# Designing a nanobody against a Burkholderiales peptidase M1 protein

The target is a peptidase M1 alanyl aminopeptidase C-terminal domain-containing protein from Burkholderiales.

Target sequence: MAVAIEHPAFKMNNPNRVRSVIHAFCLNNPASFHQADGSGYAFCAESVLALDPINPQVAARLARGLDRWRHFAQPYQGHMLSALKQVAACETLSADVKEVVSKALAS

Starting nanobody, numbered sequentially along the chain: QVQLVESGGGLVQVGGSLRLSCVVSGSVSSILRVGWYRQAPGKRREMVADINVFAPDKYAGSVKGRFTISRDNAKKTSYLQMNNVKPEDTGVYYCRLPGAPSYWGQGTQVTVSS

Predicted structure:
């Protein structure tokens, strides 16, 4: 969590670098993403919601990082579920992200 | 819950400068989106400046070149630097965290005097 926020891309307001850092953190860095306090999952949800109005397809791919929540033990499972519910609560959610999150919650 | 508290408003002379702050507290890991809005008496609340980390910063045409939005993620704070202020900049300034739900501050008054 703290490592992704501290990346220079966030300080320099570089959108393309920020996208790459967030994608790497959520999808390609399981040790940092899967935190027992759920902070990685909350950050992923916040990132999906920020990215969705800009690029729904990329936001949907990012949201897939939470798909397998039922395969994790507590407390990870509960935190992943909470993150999915946070995204699902958005009234203006794109069809792309809505599909991913609805399917994850239904399974 | 998320709380936003604006500060830094007040009386400023035409052509002067003022810096507004918006401190974000509660269950937010970082500021990925933040906007500044303003409302003059009898008018609609309008966007002044907006950050989305996945896009270039946005500004209302009336403030471009004079105002600068920024954020300090470590302090969970957004700033609106107001330079070369004009009488039409008078109003209540609000910060907003867009999302589900959107969170708003209570506002800070800016009054530009001649």

All structures and binding effects here come from calculation, not experiment.

## V28->T

With V28->T in CDR1, predicted affinity is about the same. The binder's valine only grazes target E46, and threonine makes no lasting contact, so there seems little to lose. The starting design remains the incumbent.

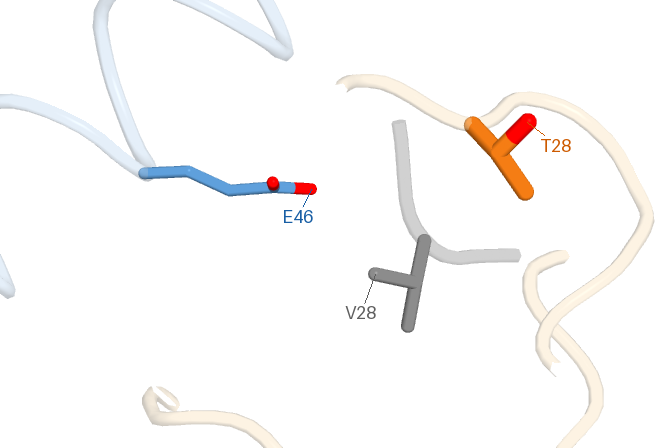
V28->T near target E46, with the old side chain gray, the new one orange and target residues blue. The close-ups each come from a single predicted structure, whose polar contacts are dashed; the text counts only contacts that most of the models share.

## S27->Y, V28->I, L32->R, F54->L

Combining S27->Y, V28->I, L32->R and F54->L makes predicted affinity fall sharply. No reliable binding mode emerges. In the incumbent, CDR1's L32 rests against target F43, E46 and S47, while CDR2's F54 meets target V18, R19, I22, S47, A50, L51 and I54. Charging one hydrophobic anchor and shrinking the other are plausible causes.

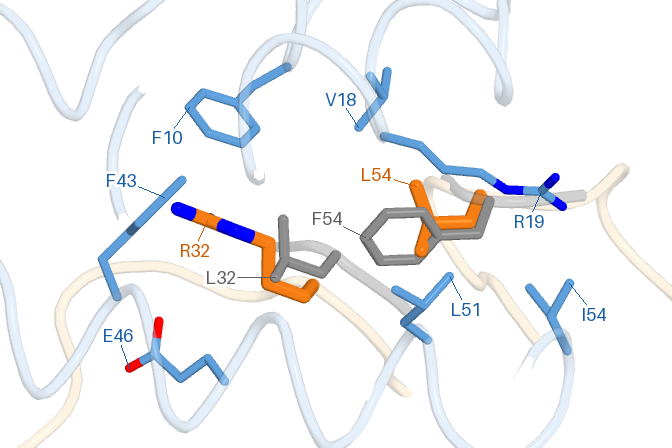
F54->L and L32->R among target V18, F43, E46, L51 and I54.

## G99->L

Predicted affinity rises with G99->L in CDR3. Glycine has no stable contact, whereas leucine lightly brushes target E46, L49 and Q86, although binder R33 loses its contact with target A50. The added nonpolar surface may help, as may a less flexible loop. This variant becomes the incumbent.

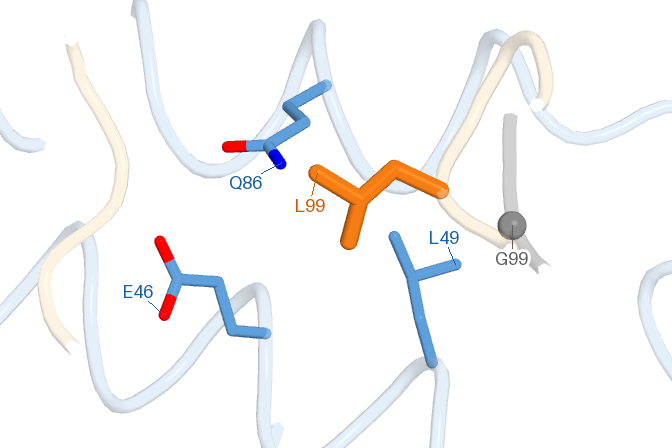
G99->L beside target E46, L49 and Q86.

## N52->T

N52->T in CDR2 is strongly disfavored by the calculation. The asparagine hydrogen-bonds to the backbone of target A50 and leans against target I54; with threonine, the complex cannot be placed reliably. A shorter, branched side chain probably cannot reproduce that bond.

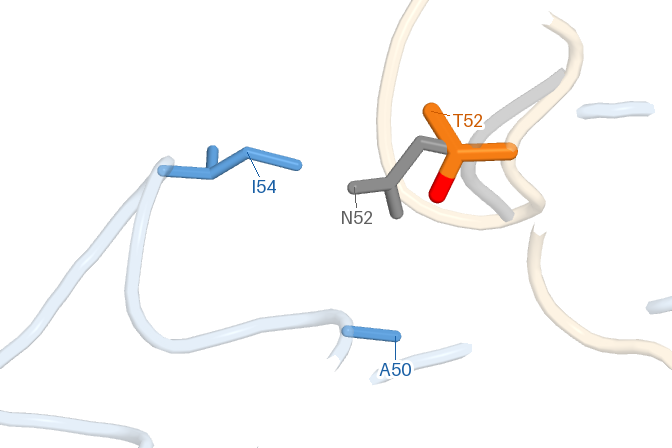
N52->T with target A50 and I54.

## L32->F, N52->K, F54->S, L99->Q

For L32->F, N52->K, F54->S and L99->Q together, predicted affinity is far lower. The binding mode becomes uncertain. Serine removes the ring from the target's hydrophobic patch, and lysine replaces the amide bonded to target A50. Either could be costly, as could altering the two leucines.

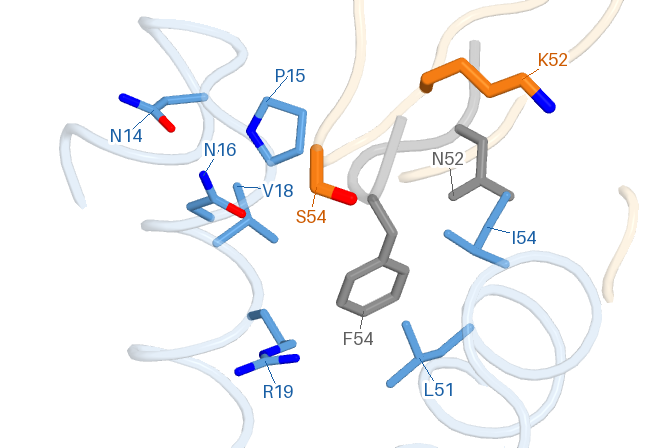
F54->S and N52->K overlaid on the incumbent's pose, near target V18, R19, L51 and I54.

## S29->Q, D57->I, P98->K, A100->S

Predicted affinity increases with S29->Q, D57->I, P98->K and A100->S. Binder Q29 trades serine's side-chain hydrogen bond to target E46 for a broader fit along target S39, A42, F43 and E46, keeping the backbone bond. In CDR3, S100 bonds to the backbone of target C90, while K98 makes no stable contact. CDR2's I57 gives up a hydrogen bond to target N13.

Nearby, binder S30 and L32 gain contacts, and R33 bonds to the backbone of target L49. Broader CDR1 contact may explain the gain, though no substitution is isolated. All four carry forward.

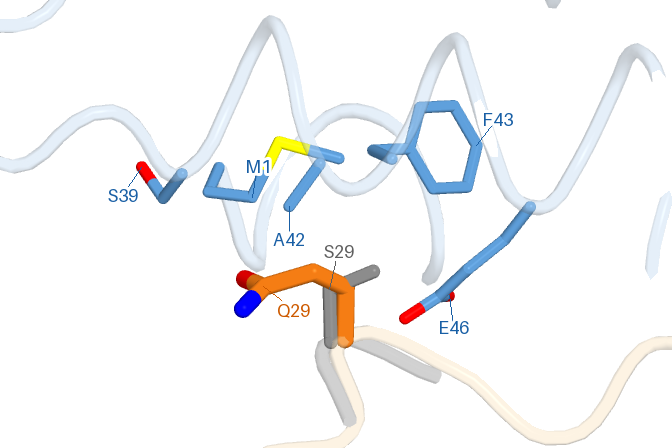
S29->Q along target S39, A42, F43 and E46.

## Q29->L, S30->V, R33->F

Q29->L, S30->V and R33->F bring a steep decrease in predicted affinity. No convincing complex forms in the model. Three polar CDR1 residues turn hydrophobic: phenylalanine cannot supply R33's hydrogen bond, and valine may crowd the spot where S30 meets target I5 and F43.

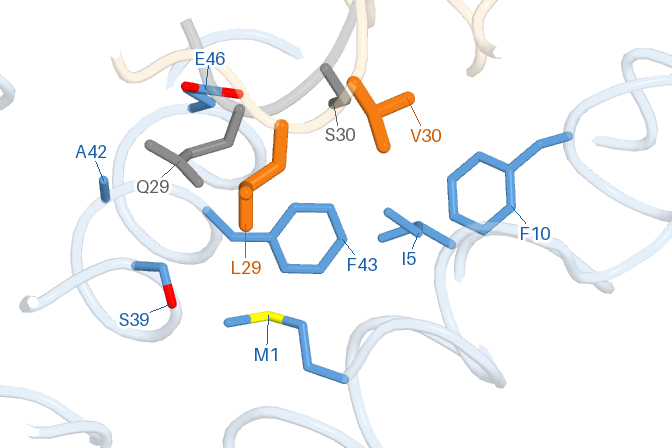
Q29->L and S30->V near target I5, F43 and E46.

## L32->F, R33->N, P56->Q, I57->T

The calculation heavily disfavors L32->F, R33->N, P56->Q and I57->T. It settles on no dependable pose. Binder P56 and I57 only skim target P15 and N13, so suspicion falls more on CDR1, where phenylalanine may overfill leucine's site and asparagine may not reach target L49.

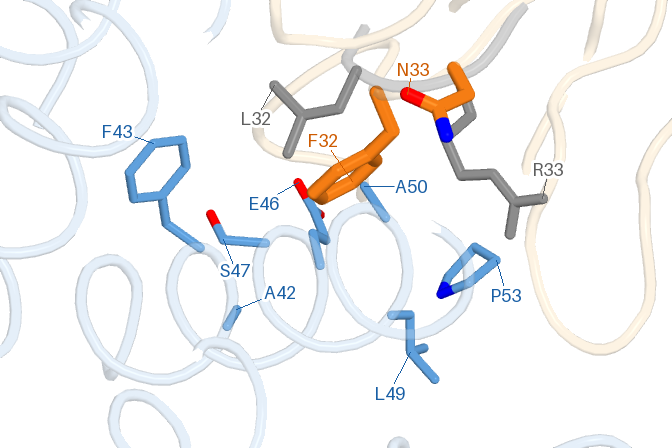
L32->F and R33->N overlaid on the incumbent's pose, near target F43, E46, L49 and A50.

## S30->A, R33->H, S102->A

With S30->A, R33->H and S102->A, predicted affinity is higher. Binder A30 keeps serine's contacts with target I5 and F43 and its backbone bond to E46. H33 loses the bond to target L49 and only grazes A50, and position 102 stays off the target.

CDR3 meanwhile settles closer: L99 lies against target E46, and S100 gains contact with target L49 and a bond to the backbone of Q86. That may outweigh the losses. This is the new incumbent.

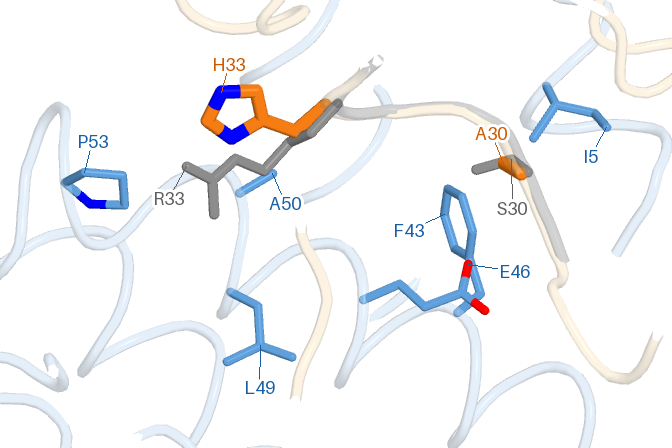
S30->A and R33->H with target I5, F43, E46, L49 and A50.

## Q29->Y, F54->L, S100->I

Predicted affinity falls a long way with Q29->Y, F54->L and S100->I. The pose is unresolved. Leucine offers the target's hydrophobic patch less surface than phenylalanine, tyrosine adds bulk near target F43, and isoleucine lacks serine's hydroxyl for bonding around target C90. Any of these could contribute.

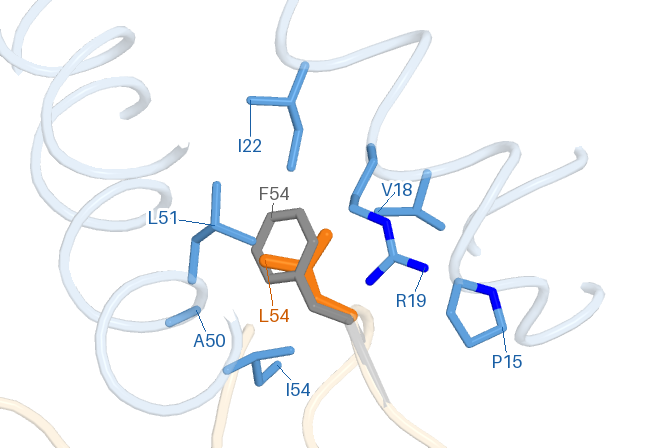
F54->L among target V18, R19, I22, L51 and I54.

## N52->D, F54->R, S100->P

N52->D, F54->R and S100->P leave predicted affinity much lower. The model finds no trustworthy placement. Aspartate cannot donate asparagine's hydrogen bond to target A50, arginine brings charge to a largely nonpolar patch, and proline removes both of serine's hydrogen-bond donors.

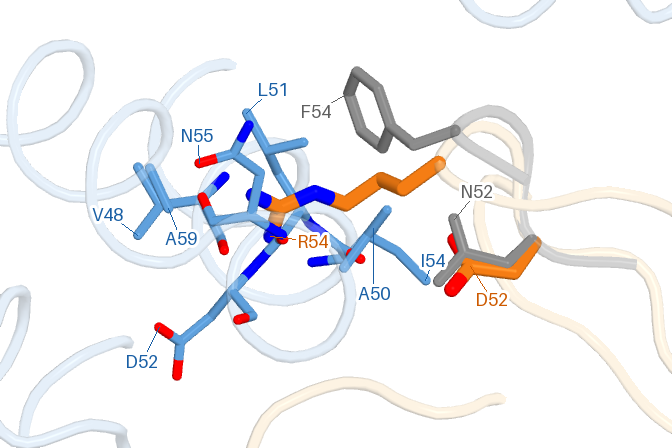
F54->R and N52->D overlaid on the incumbent's pose, near target A50, L51 and I54.

## S27->R, A30->Y, H33->W, S100->I

Under S27->R, A30->Y, H33->W and S100->I, predicted affinity decreases greatly. Yet CDR1 gains contacts: Y30 reaches target M1 and A4 and bonds to the backbone of I5, W33 covers target A50 and P53, and R27 brushes target H79.

However, position 30 loses its backbone bond to target E46, I100 disengages, and binder N52 slips off target I54. The bulky residues may be displacing more useful interactions.

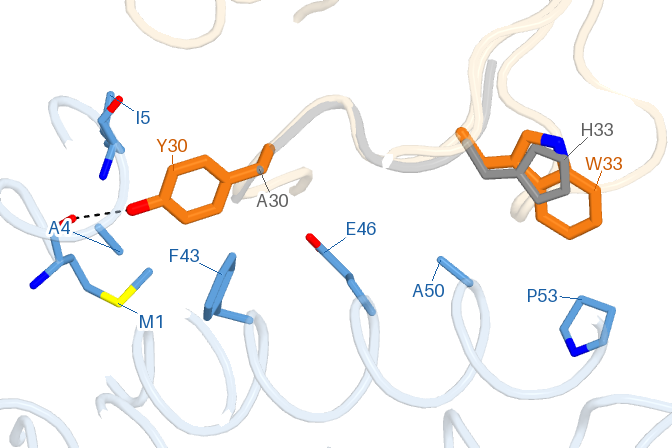
A30->Y and H33->W with target I5, F43, A50 and P53.

## P101->R

P101->R in CDR3 is favored by the calculation. Neither residue holds a contact with the target. Binder I57 sits closer to target N13, while S100 loses its contact with target L49 and its bonds to the A89 and C90 backbone. These changes do not explain the gain. The substitution joins the incumbent.

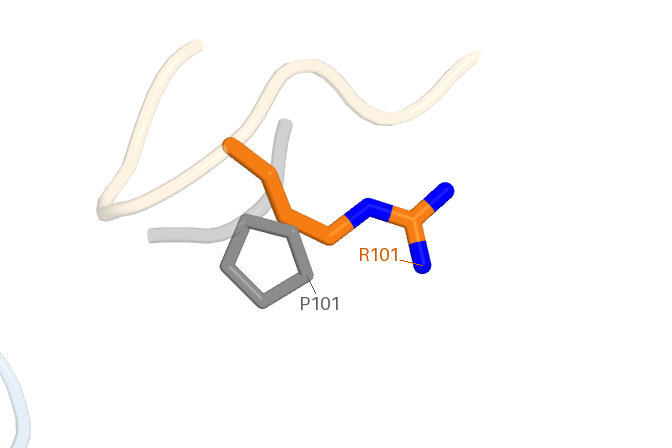
P101->R, with no target residue near enough to draw.

## Q29->R, L32->Q, P56->I, L99->E

Predicted affinity is far lower with Q29->R, L32->Q, P56->I and L99->E. No clear binding mode survives. Glutamine puts a polar group where L32 meets target F10 and F43, and glutamate at binder position 99 could repel target E46.

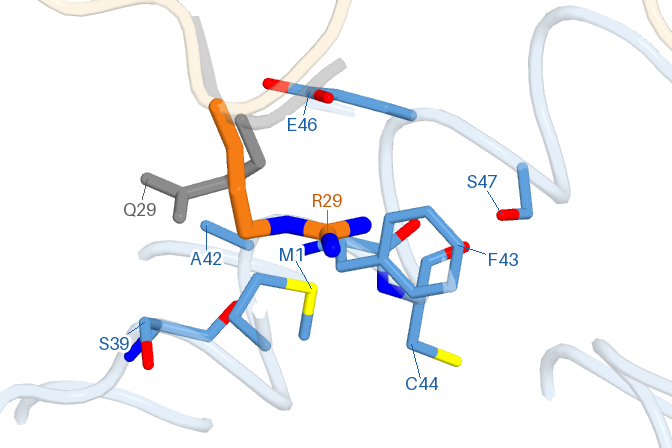
Q29->R overlaid on the incumbent's pose, near target S39, A42, F43 and E46.

## A30->I, L32->F, F54->T, I57->G

A30->I, L32->F, F54->T and I57->G make predicted affinity fall steeply. The complex is poorly defined. Two residues beside target F43 grow, risking crowding, while threonine probably underfills F54's site and glycine removes the side chain touching target N13.

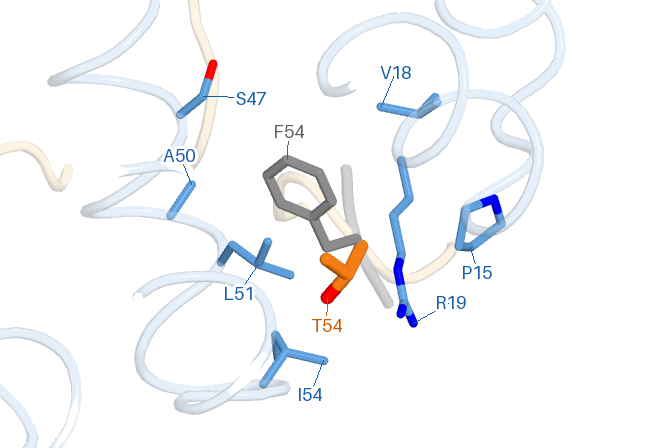
F54->T overlaid on the incumbent's pose, among target V18, R19, L51 and I54.

## Q29->R, I31->L, V34->I

Q29->R, I31->L and V34->I leave predicted affinity essentially unchanged. Arginine reproduces glutamine's contacts with target S39, A42, F43 and E46, backbone bond included, and the other two positions stay off the target. Q29->R alone is therefore unlikely to explain the earlier loss involving it. The incumbent stays.

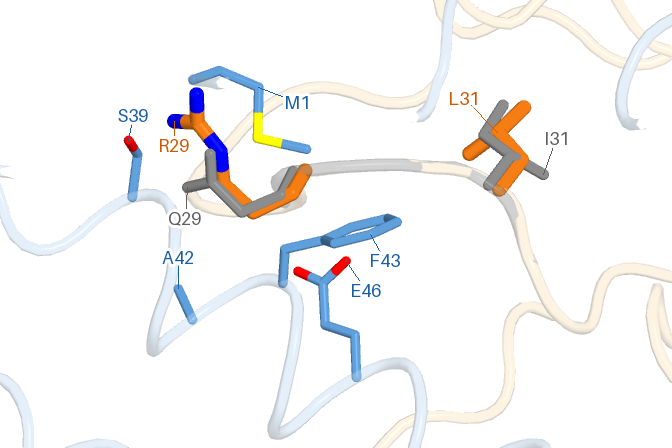
Q29->R and I31->L near target S39, A42, F43 and E46.

## N52->D, F54->M, P56->L

The CDR2 set N52->D, F54->M and P56->L is strongly disfavored by the calculation. Its placement is uncertain. Methionine is hydrophobic but lacks a flat ring, aspartate again removes the donor to target A50, and losing proline may loosen the loop.

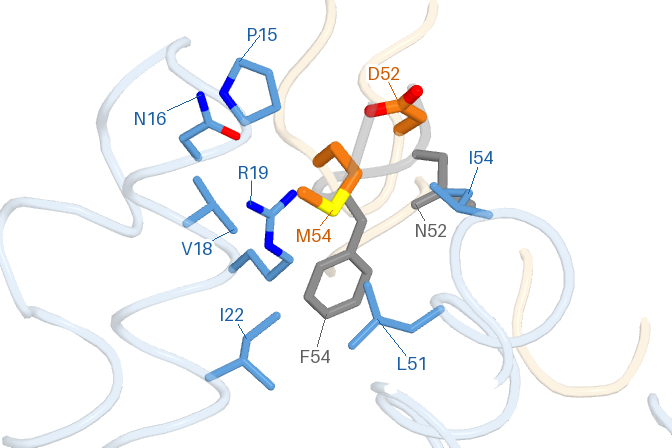
F54->M and N52->D near target V18, I22, L51 and I54.

## L32->R, F54->I, S100->G

With L32->R, F54->I and S100->G, predicted affinity decreases sharply. No credible pose results. Arginine probably suits target F10 and F43 poorly, isoleucine is smaller than the ring it replaces, and glycine offers less to target A89 and C90.

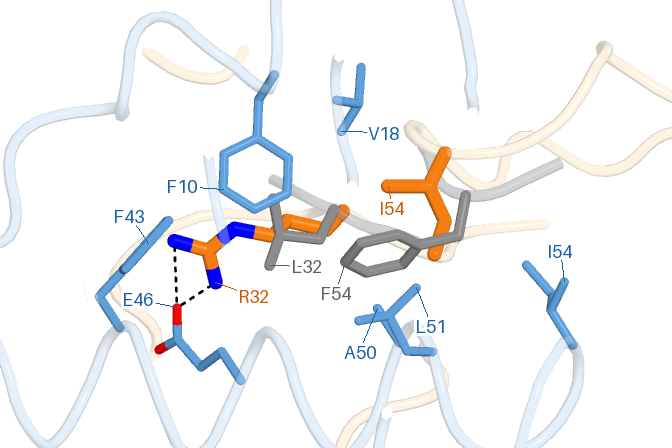
F54->I and L32->R among target F10, V18, F43, L51 and I54.

## What this target wants

The best design is the incumbent formed by P101->R, with predicted affinity far higher than at the start and a confidently modelled interface.

Final sequence: QVQLVESGGGLVQVGGSLRLSCVVSGSVQAILHVGWYRQAPGKRREMVADINVFAPIKYAGSVKGRFTISRDNAKKTSYLQMNNVKPEDTGVYYCRLKLSRAYWGQGTQVTVSS

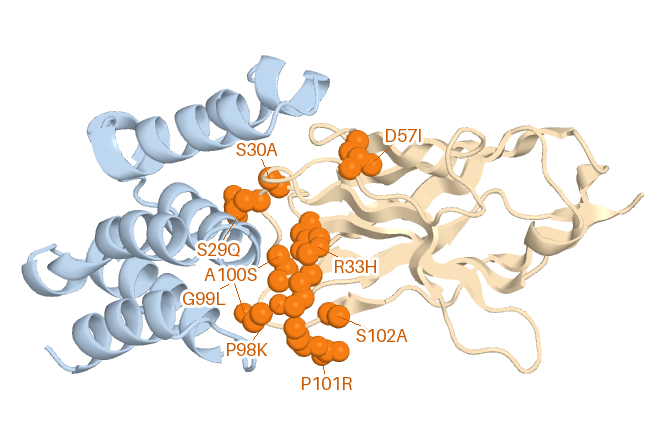
The final complex, with the target pale blue, the binder pale orange and side chains that differ from the start as orange spheres.

In CDR2, the predictions favor F54's aromatic ring against target V18, I22, L51 and I54, and N52's amide bonded to the backbone of target A50. In CDR1, they favor leucine at 32 against target F10 and F43, a small residue at 30, and a long polar glutamine or arginine at 29, with the backbones of 29 and 30 bonding to target E46. In CDR3, they favor leucine at 99, a small serine at 100 beside target A89 and C90, and, for unclear reasons, arginine at 101. Framework R71 and N73 add support at target F10 and I5.

The predictions argue against replacing binder N52, F54 or L32, adding bulk at 30 or 100, or placing an acid at 99. Of these warnings, only the one for N52 rests on a lone substitution; the others are inferred from combinations.